Antibody edits against a metal-transporting ATPase

The target is the lead, cadmium, zinc and mercury transporting ATPase of an unclassified Psychrobacter, possibly just one domain of it.

Target sequence: MTETKPIELSIEGMSCASCVGRVEKSLAKVAGVQQATVNLATERAWIKGDAQIQTSDLIEAVKKSGLRGQTGRTRPK

Starting antibody Fv, numbered sequentially along each chain: VH: QVQLQESGPGLVKPSETLSLTCSVSGGLKIDQFLTWIRQPPGKGLEWVGYIKLLGRANYNPSLKSRITISVAPSKNHFSLELTSMTAADTAVYYCARQGVSLHSPDNYWGQGTLVTVSS VL: DIVMTQSPVSLPVTPGEPASISCNSSQSYLYDDGDMSVDWYLQKPGQSPKLMIYLTDDLLFGVPDRFSGSGSGTDFTLKISRVEAEDVGVYYCMQSTQAPQTFGPGTRVDIK

Here is the predicted structure of the unmutated complex.
Amino acid sequence: MTETKPIELSIEGMSCASCVGRVEKSLAKVAGVQQATVNLATERAWIKGDAQIQTSDLIEAVKKSGLRGQTGRTRPK
Amino acid sequence: QVQLQESGPGLVKPSETLSLTCSVSGGLKIDQFLTWIRQPPGKGLEWVGYIKLLGRANYNPSLKSRITISVAPSKNHFSLELTSMTAADTAVYYCARQGVSLHSPDNYWGQGTLVTVSS
Amino acid sequence: DIVMTQSPVSLPVTPGEPASISCNSSQSYLYDDGDMSVDWYLQKPGQSPKLMIYLTDDLLFGVPDRFSGSGSGTDFTLKISRVEAEDVGVYYCMQSTQAPQTFGPGTRVDIK
């Protein structure tokens, strides 16, 4: 199994008690994902897994959770 | 292991304010919800509200004007104040610490304290 | 507010046999086929509620694997493959997908 660098997503719309868990669970179902951690305070997800991970699938998984994800970092204000 | 304990009066007169405190032996964390839930005797569970350490409180709309939830981080406590108590507010009051992470769902409840509204 | 309902209200069980509890929400979180989830709590007699299943189908550490959760949309189920005497109590489903958090009315599980 070939590891890749961790992928970071910014996540918008986390305003509910189960948002973190739902996003983490949806990301964990994406092919190749071994670990997905969402931080409510920073509004970021950190994804680790193998080389087959497609970033578009991660973004779609976040969308299925009712939230909006994007690659890279949004500038904190 | 994390333990939560409610403390406060068990008897409150009508129209008075209930004041409860929850102590959290495992400490307070920034990613967790510090929650109050109540249960009238023989009935189901009703969410009262929560507060986050670095966020604002969120209250049940049906009780919103009467609720204040606050936190004392240096003491690992959080509190509930519920004004204008009536007989309908008689219930067991639980405090809870809730985290909704997939990998480590942090969900601990106190044993509850019965609050009776009676003259 | 999302209204949660449960059936049956009371469920008499025989040890060793399966049991099933239904939970329904008044609306889906994300339009018609959203990813709403429920948590399941067990309140044993004289105790506070204890989380059993979270995010619809994840068992909390230490919960026996005879318990399972399933569902999607507005329809959710808790199953016990082989009921044991220690499983008696009131089971509540709960959603926290949308504020305010709301509980079902409970299903009382008793022996016989």

Every structure and outcome here is a computed prediction, and none comes from an assay.

Q: The starting design is the first template. Its heavy Leu102, in CDR-H3, rests against target Glu24 and Lys25 and hydrogen bonds to Glu24 through its backbone. What does heavy L102A do?

A: It scores about level with the template, which stays. Alanine gives up the packing but keeps the backbone bond, suggesting that the leucine side chain adds little.

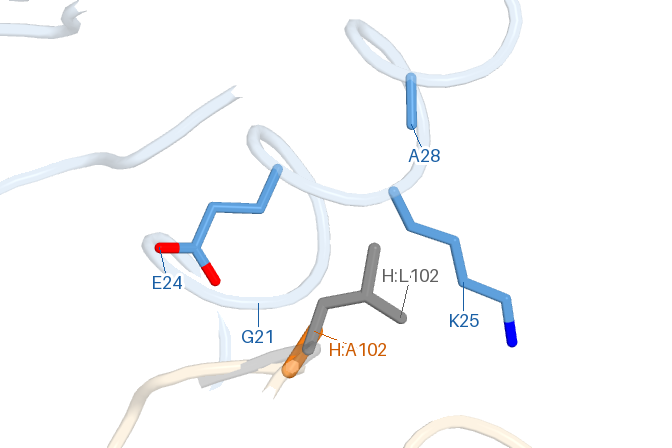
Heavy L102A beside target Gly21, Glu24, Lys25 and Ala28, with the old side chain gray, the new one orange and target residues blue. In every panel, a dashed line is a polar contact in that particular model; only those that persist from model to model count as bonds in the text.

Q: Light Leu55, in CDR-L2, lies against target helix residues Gly21, Arg22 and Lys25, while light Ser96, in CDR-L3, shares a backbone hydrogen bond with target Ala17. How do light L55E and S96K fare together?

A: The pair scores far below the template and is dropped. No reliable pose emerges. Glutamate may be a poor substitute for leucine's packing, or lysine may be repelled by target Arg22; either edit could be responsible.

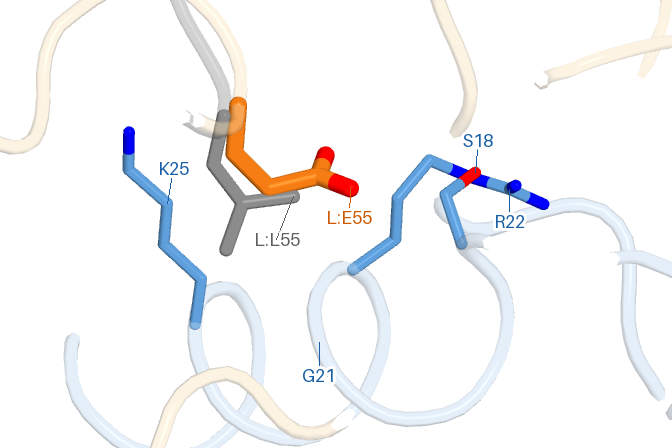
Light L55E, overlaid on the template's pose, with target Ser18, Gly21, Arg22 and Lys25.

Q: Heavy Gln32, in CDR-H1, has no lasting target contact, and heavy His103, in CDR-H3, hydrogen bonds to the backbone of target Ala36. What follows from heavy Q32L with H103G?

A: The combination is computed to be strongly unfavorable, so the template stands. The binder cannot be placed with confidence. Glycine removes the bonding side chain and may loosen the loop, though Q32L could also contribute.

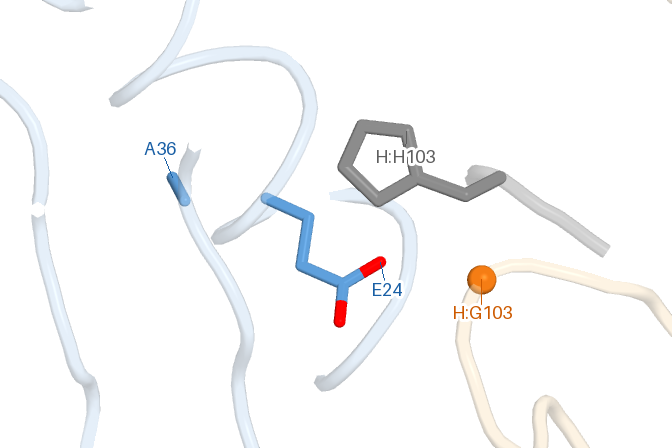
Heavy H103G with target Glu24 and Ala36.

Q: Light Leu55 packs on the target helix, and neighboring light Asp57 forms a salt bridge with target Lys25. What happens with light L55D and D57W?

A: This variant falls far below the template and is discarded. Its pose is uncertain. Tryptophan cannot form the salt bridge, and a short aspartate at light 55 probably replaces neither that bridge nor leucine's nonpolar surface.

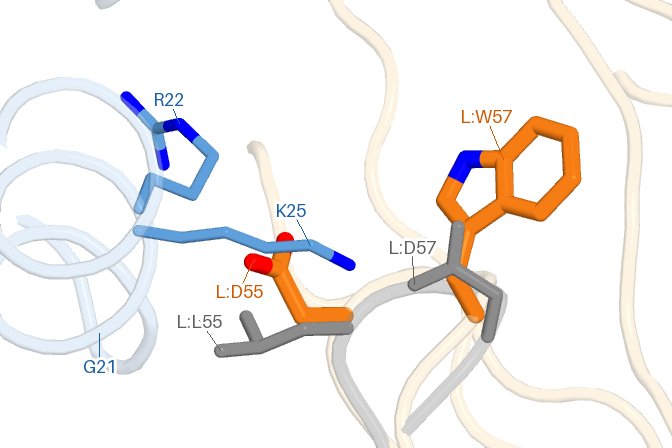
Light L55D and D57W, overlaid on the template's pose, with target Gly21, Arg22 and Lys25.

Q: Heavy Phe33, in CDR-H1, sits against target Ala17, and light Asp58, in CDR-L2, also pairs with target Lys25. How does heavy F33L with light D58R compare?

A: It scores far below the template, which is kept. There is no dependable pose to inspect. Arginine would bring positive charge toward the target lysine, and leucine lacks the flat ring, so both are plausible causes.

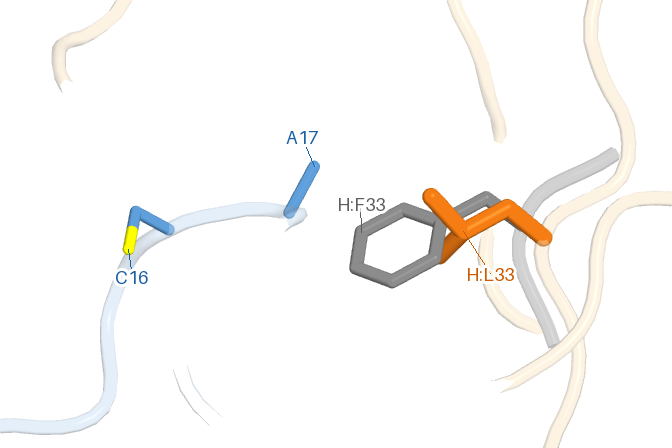
Heavy F33L, overlaid on the template's pose, with target Cys16 and Ala17.

Q: Heavy Gly99, in CDR-H3, makes no consistent contact with the target. What is the effect of heavy G99L?

A: The edit is computed to be favorable and enters the template. Leucine now packs against target Val20. It probably fills space that glycine leaves empty, burying one nonpolar surface against another.

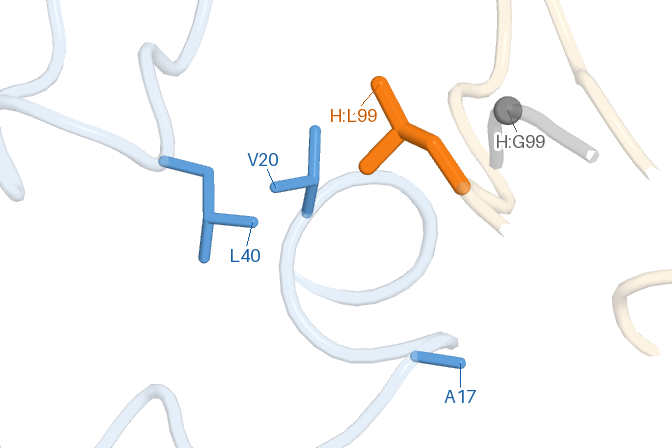
Heavy G99L with target Ala17, Val20 and Leu40.

Q: In this template, heavy Phe33 covers target Ser15, Cys16, Ala17 and Leu40, while light Gln101, in CDR-L3, only grazes Ala17. What comes of heavy F33E with light Q101S?

A: The result is computed to be strongly unfavorable, and neither edit is kept. No convincing pose is found. A charged glutamate seems ill suited to this uncharged patch, although the serine's share is unknown.

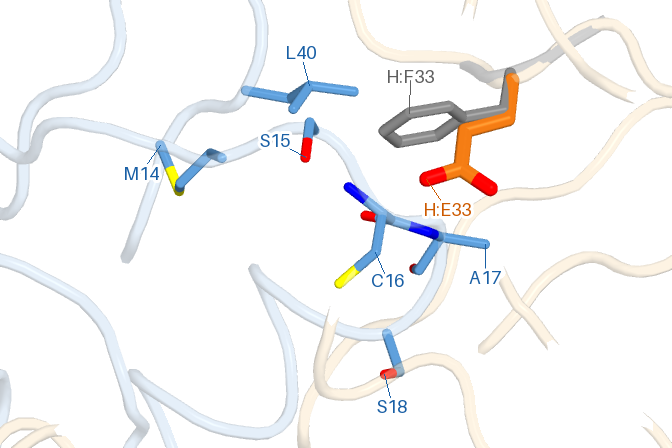
Heavy F33E, overlaid on the template's pose, with target Met14, Ser15, Cys16, Ala17, Ser18 and Leu40.

Q: Heavy Phe33 lies on that same patch, and light Gly34, in CDR-L1, brushes target Lys63, Lys64 and Gly66. How do heavy F33N and light G34T fare?

A: They score far below the template and are set aside. The placement is unreliable. A small, polar asparagine likely covers less than the ring, and a branched threonine might strain the light loop.

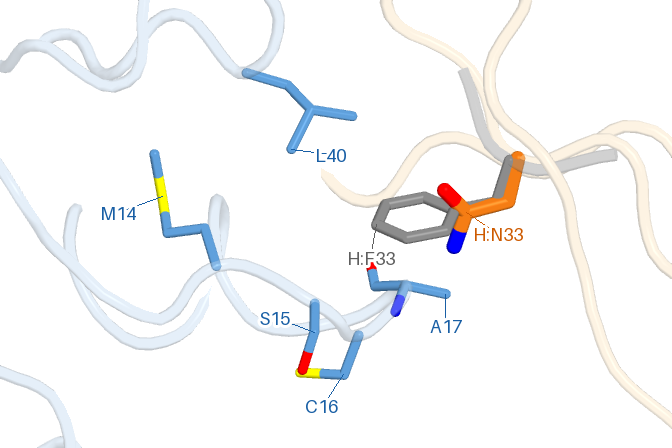
Heavy F33N, overlaid on the template's pose, with target Met14, Ser15, Cys16, Ala17 and Leu40.

Q: Heavy Phe33 packs on the target's Ser15 to Ala17 loop and Leu40, while light Tyr31, in CDR-L1, has only marginal contact with target Lys63. What about heavy F33Q with light Y31Q?

A: The template stays, since this pair scores far below it. The prediction settles on no trustworthy pose. Both edits trade an aromatic ring for a flexible amide, and either loss could matter.

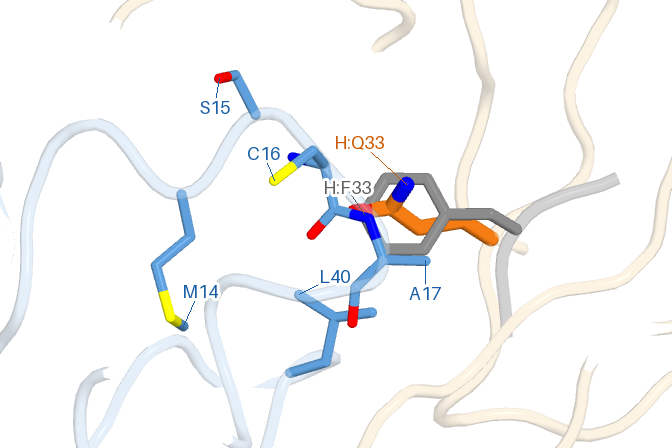
Heavy F33Q with target Met14, Ser15, Cys16, Ala17 and Leu40.

Q: Heavy Leu102 packs on target Glu24 and Lys25, and light Asp32, in CDR-L1, just reaches target Lys63. What do heavy L102N and light D32E do?

A: They are computed to be unfavorable and are not retained. Asparagine keeps the backbone bond to Glu24 but packs only on Lys25, and the glutamate finds no stable partner. Because alanine at heavy 102 shed more packing without cost, asparagine's polarity or the light edit is a likelier cause.

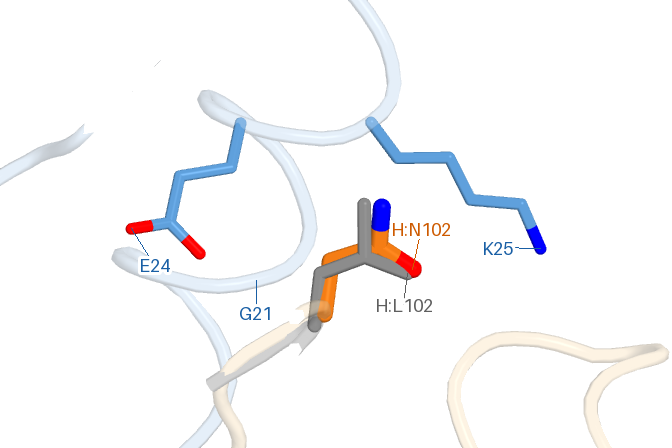
Heavy L102N with target Gly21, Glu24 and Lys25.

Q: Heavy Leu34, in CDR-H1, has no persistent target contact, and light Gly34 skims target Lys63, Lys64 and Gly66. How does heavy L34Y with light G34A compare?

A: It scores above the template and replaces it. Neither new residue steadily touches the target, and heavy Ser101 loses its hydrogen bond to target Glu24. The contacts do not explain the gain; better support for the binder's loops is one possibility.

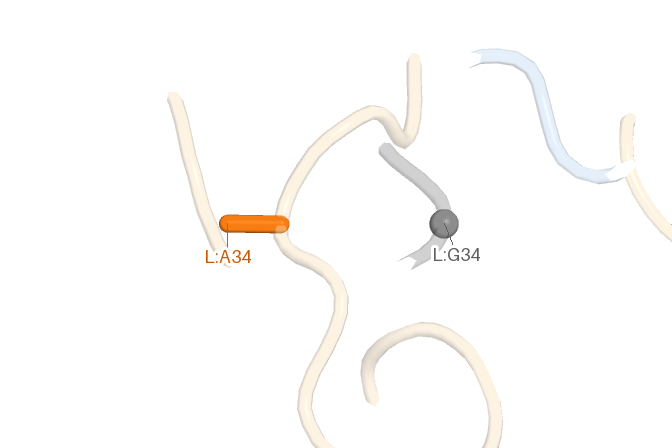
Light G34A, with the earlier binder overlaid on the new pose and no target residue close enough to draw.

Q: Heavy Phe33 still covers target Ser15, Cys16, Ala17 and Leu40, and light Asp58 bridges to target Lys25. What happens with heavy F33Q and light D58S?

A: The pair scores below the template and is left behind. Glutamine packs only on Ala17, and serine hardly reaches Lys25. Heavy Ile30 and light Leu55 also lose packing on target Ala41 and Lys25, respectively, and light Asp33 nears the like-charged target Glu60. These costs apparently outweigh a restored bond from heavy Ser101 to target Glu24 and new packing of light Tyr31 on target Gly66.

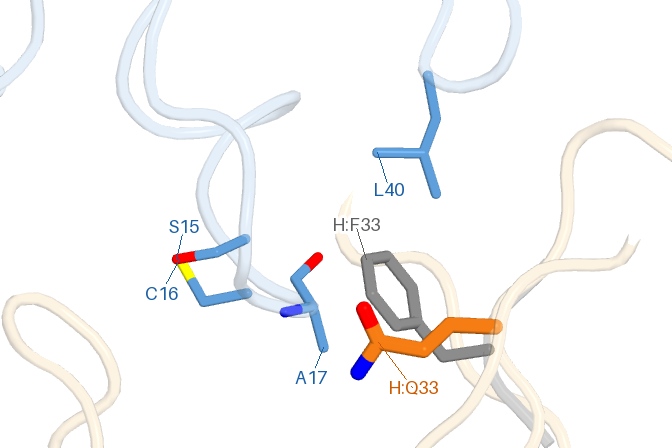
Heavy F33Q with target Ser15, Cys16, Ala17 and Leu40.

Q: Heavy Ser101, in CDR-H3, makes only glancing contact with target Val20, Gly21 and Glu24. What does heavy S101A do?

A: It is computed to be roughly neutral, and serine stays. Alanine grazes the same residues, so the hydroxyl appears dispensable in this template.

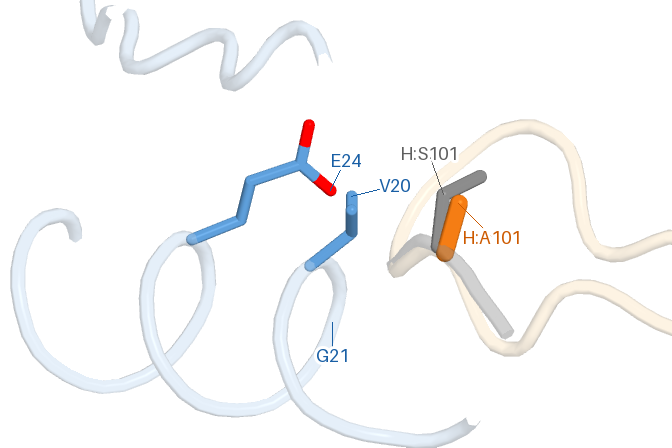
Heavy S101A with target Val20, Gly21 and Glu24.

Q: Heavy Ile30, in CDR-H1, rests on target Ala41. Heavy Val100, in CDR-H3, packs on target Ala17 and Ser18 and makes backbone hydrogen bonds with Ala17 and Gly21. How do heavy I30T and V100I fare?

A: Together they are computed to be favorable, and both join the template. Isoleucine keeps valine's contacts, while threonine scarcely meets Ala41. Heavy Gln98 gains packing on target Ala17, though light Asp33 moves close to target Glu60. A snugger fit around Ala17 may explain the gain, but neither edit can be credited alone.

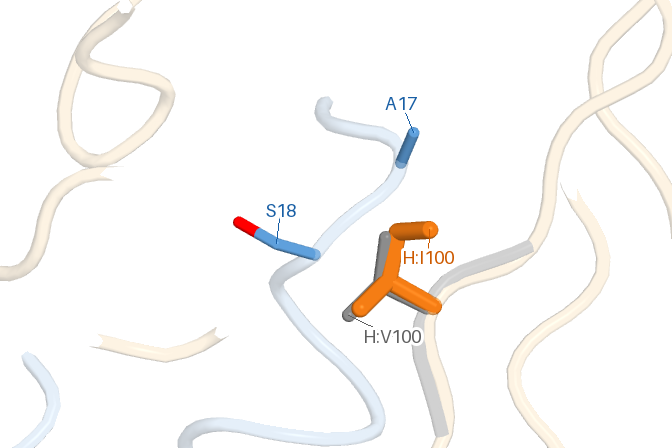
Heavy V100I with target Ala17 and Ser18.

Q: Heavy Asp31, in CDR-H1, hydrogen bonds to the backbone of target Leu40 and Ala41 and packs on Leu40. Light Asp39, in CDR-L1, lightly touches target Ser18. What follows from heavy D31H with light D39L?

A: This variant scores below the template and is not adopted. Histidine only brushes Leu40 and Ala41, the new leucine has no steady contact, and heavy Leu99 loses its packing on target Leu40. A looser hold on that target loop probably outweighs the relief of light Asp33 moving away from target Glu60.

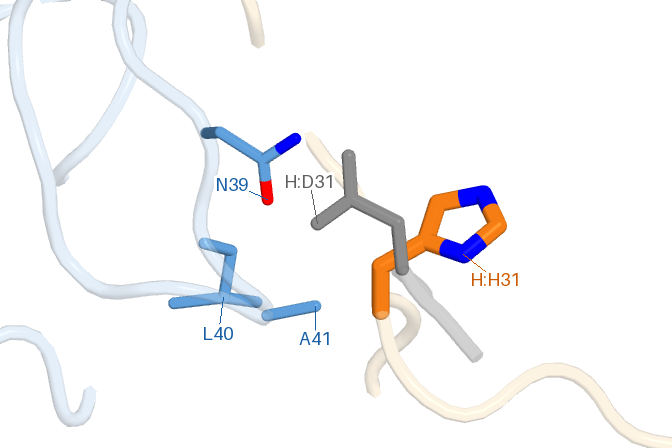
Heavy D31H with target Asn39, Leu40 and Ala41.

The best design carries heavy I30T, L34Y, G99L and V100I with light G34A. It scores far above the start, and its predicted interface is moderately confident.

Final sequence: VH: QVQLQESGPGLVKPSETLSLTCSVSGGLKTDQFYTWIRQPPGKGLEWVGYIKLLGRANYNPSLKSRITISVAPSKNHFSLELTSMTAADTAVYYCARQLISLHSPDNYWGQGTLVTVSS VL: DIVMTQSPVSLPVTPGEPASISCNSSQSYLYDDADMSVDWYLQKPGQSPKLMIYLTDDLLFGVPDRFSGSGSGTDFTLKISRVEAEDVGVYYCMQSTQAPQTFGPGTRVDIK

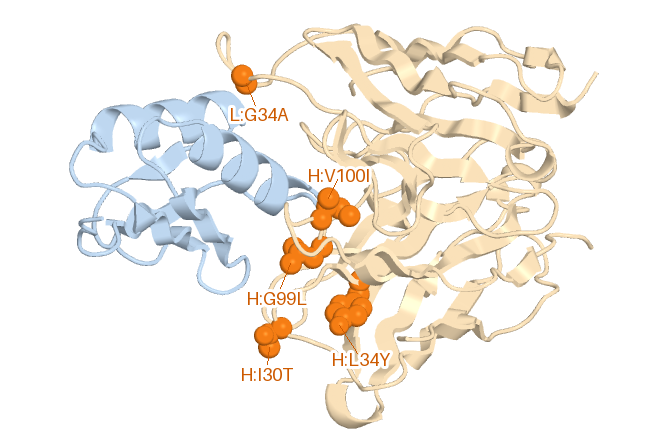
The whole final complex, with the target pale blue, the binder pale orange and side chains that differ from the start as orange spheres.

The predictions favor nonpolar cover over target Ser15 to Ala17, Val20 and Leu40. Leucine at heavy 99 has the clearest support, as an edit favorable on its own. Phenylalanine at heavy 33 and a branched nonpolar residue at heavy 100 complete the patch, with heavy 100 also bonding to the target's backbone. At the edge, heavy Asp31 and Tyr50 hydrogen bond to the target's loops.

On the target's basic face, the predictions favor light Leu55 against the helix, with light Asp57 and Asp58 pairing with Lys25. Light Ser37 and Thr97 hydrogen bond to target Arg22, and light Ser96 to target Ser18. Light Asp33 pairs with target Lys63, though it lies near the like-charged Glu60. Heavy 101 and 102 each tolerate alanine.

The predictions argue against replacing heavy Phe33, Asp31 or His103, putting an acid at light 55, or removing the acids facing target Lys25. Each warning comes from paired edits, so the cost of any single substitution remains uncertain.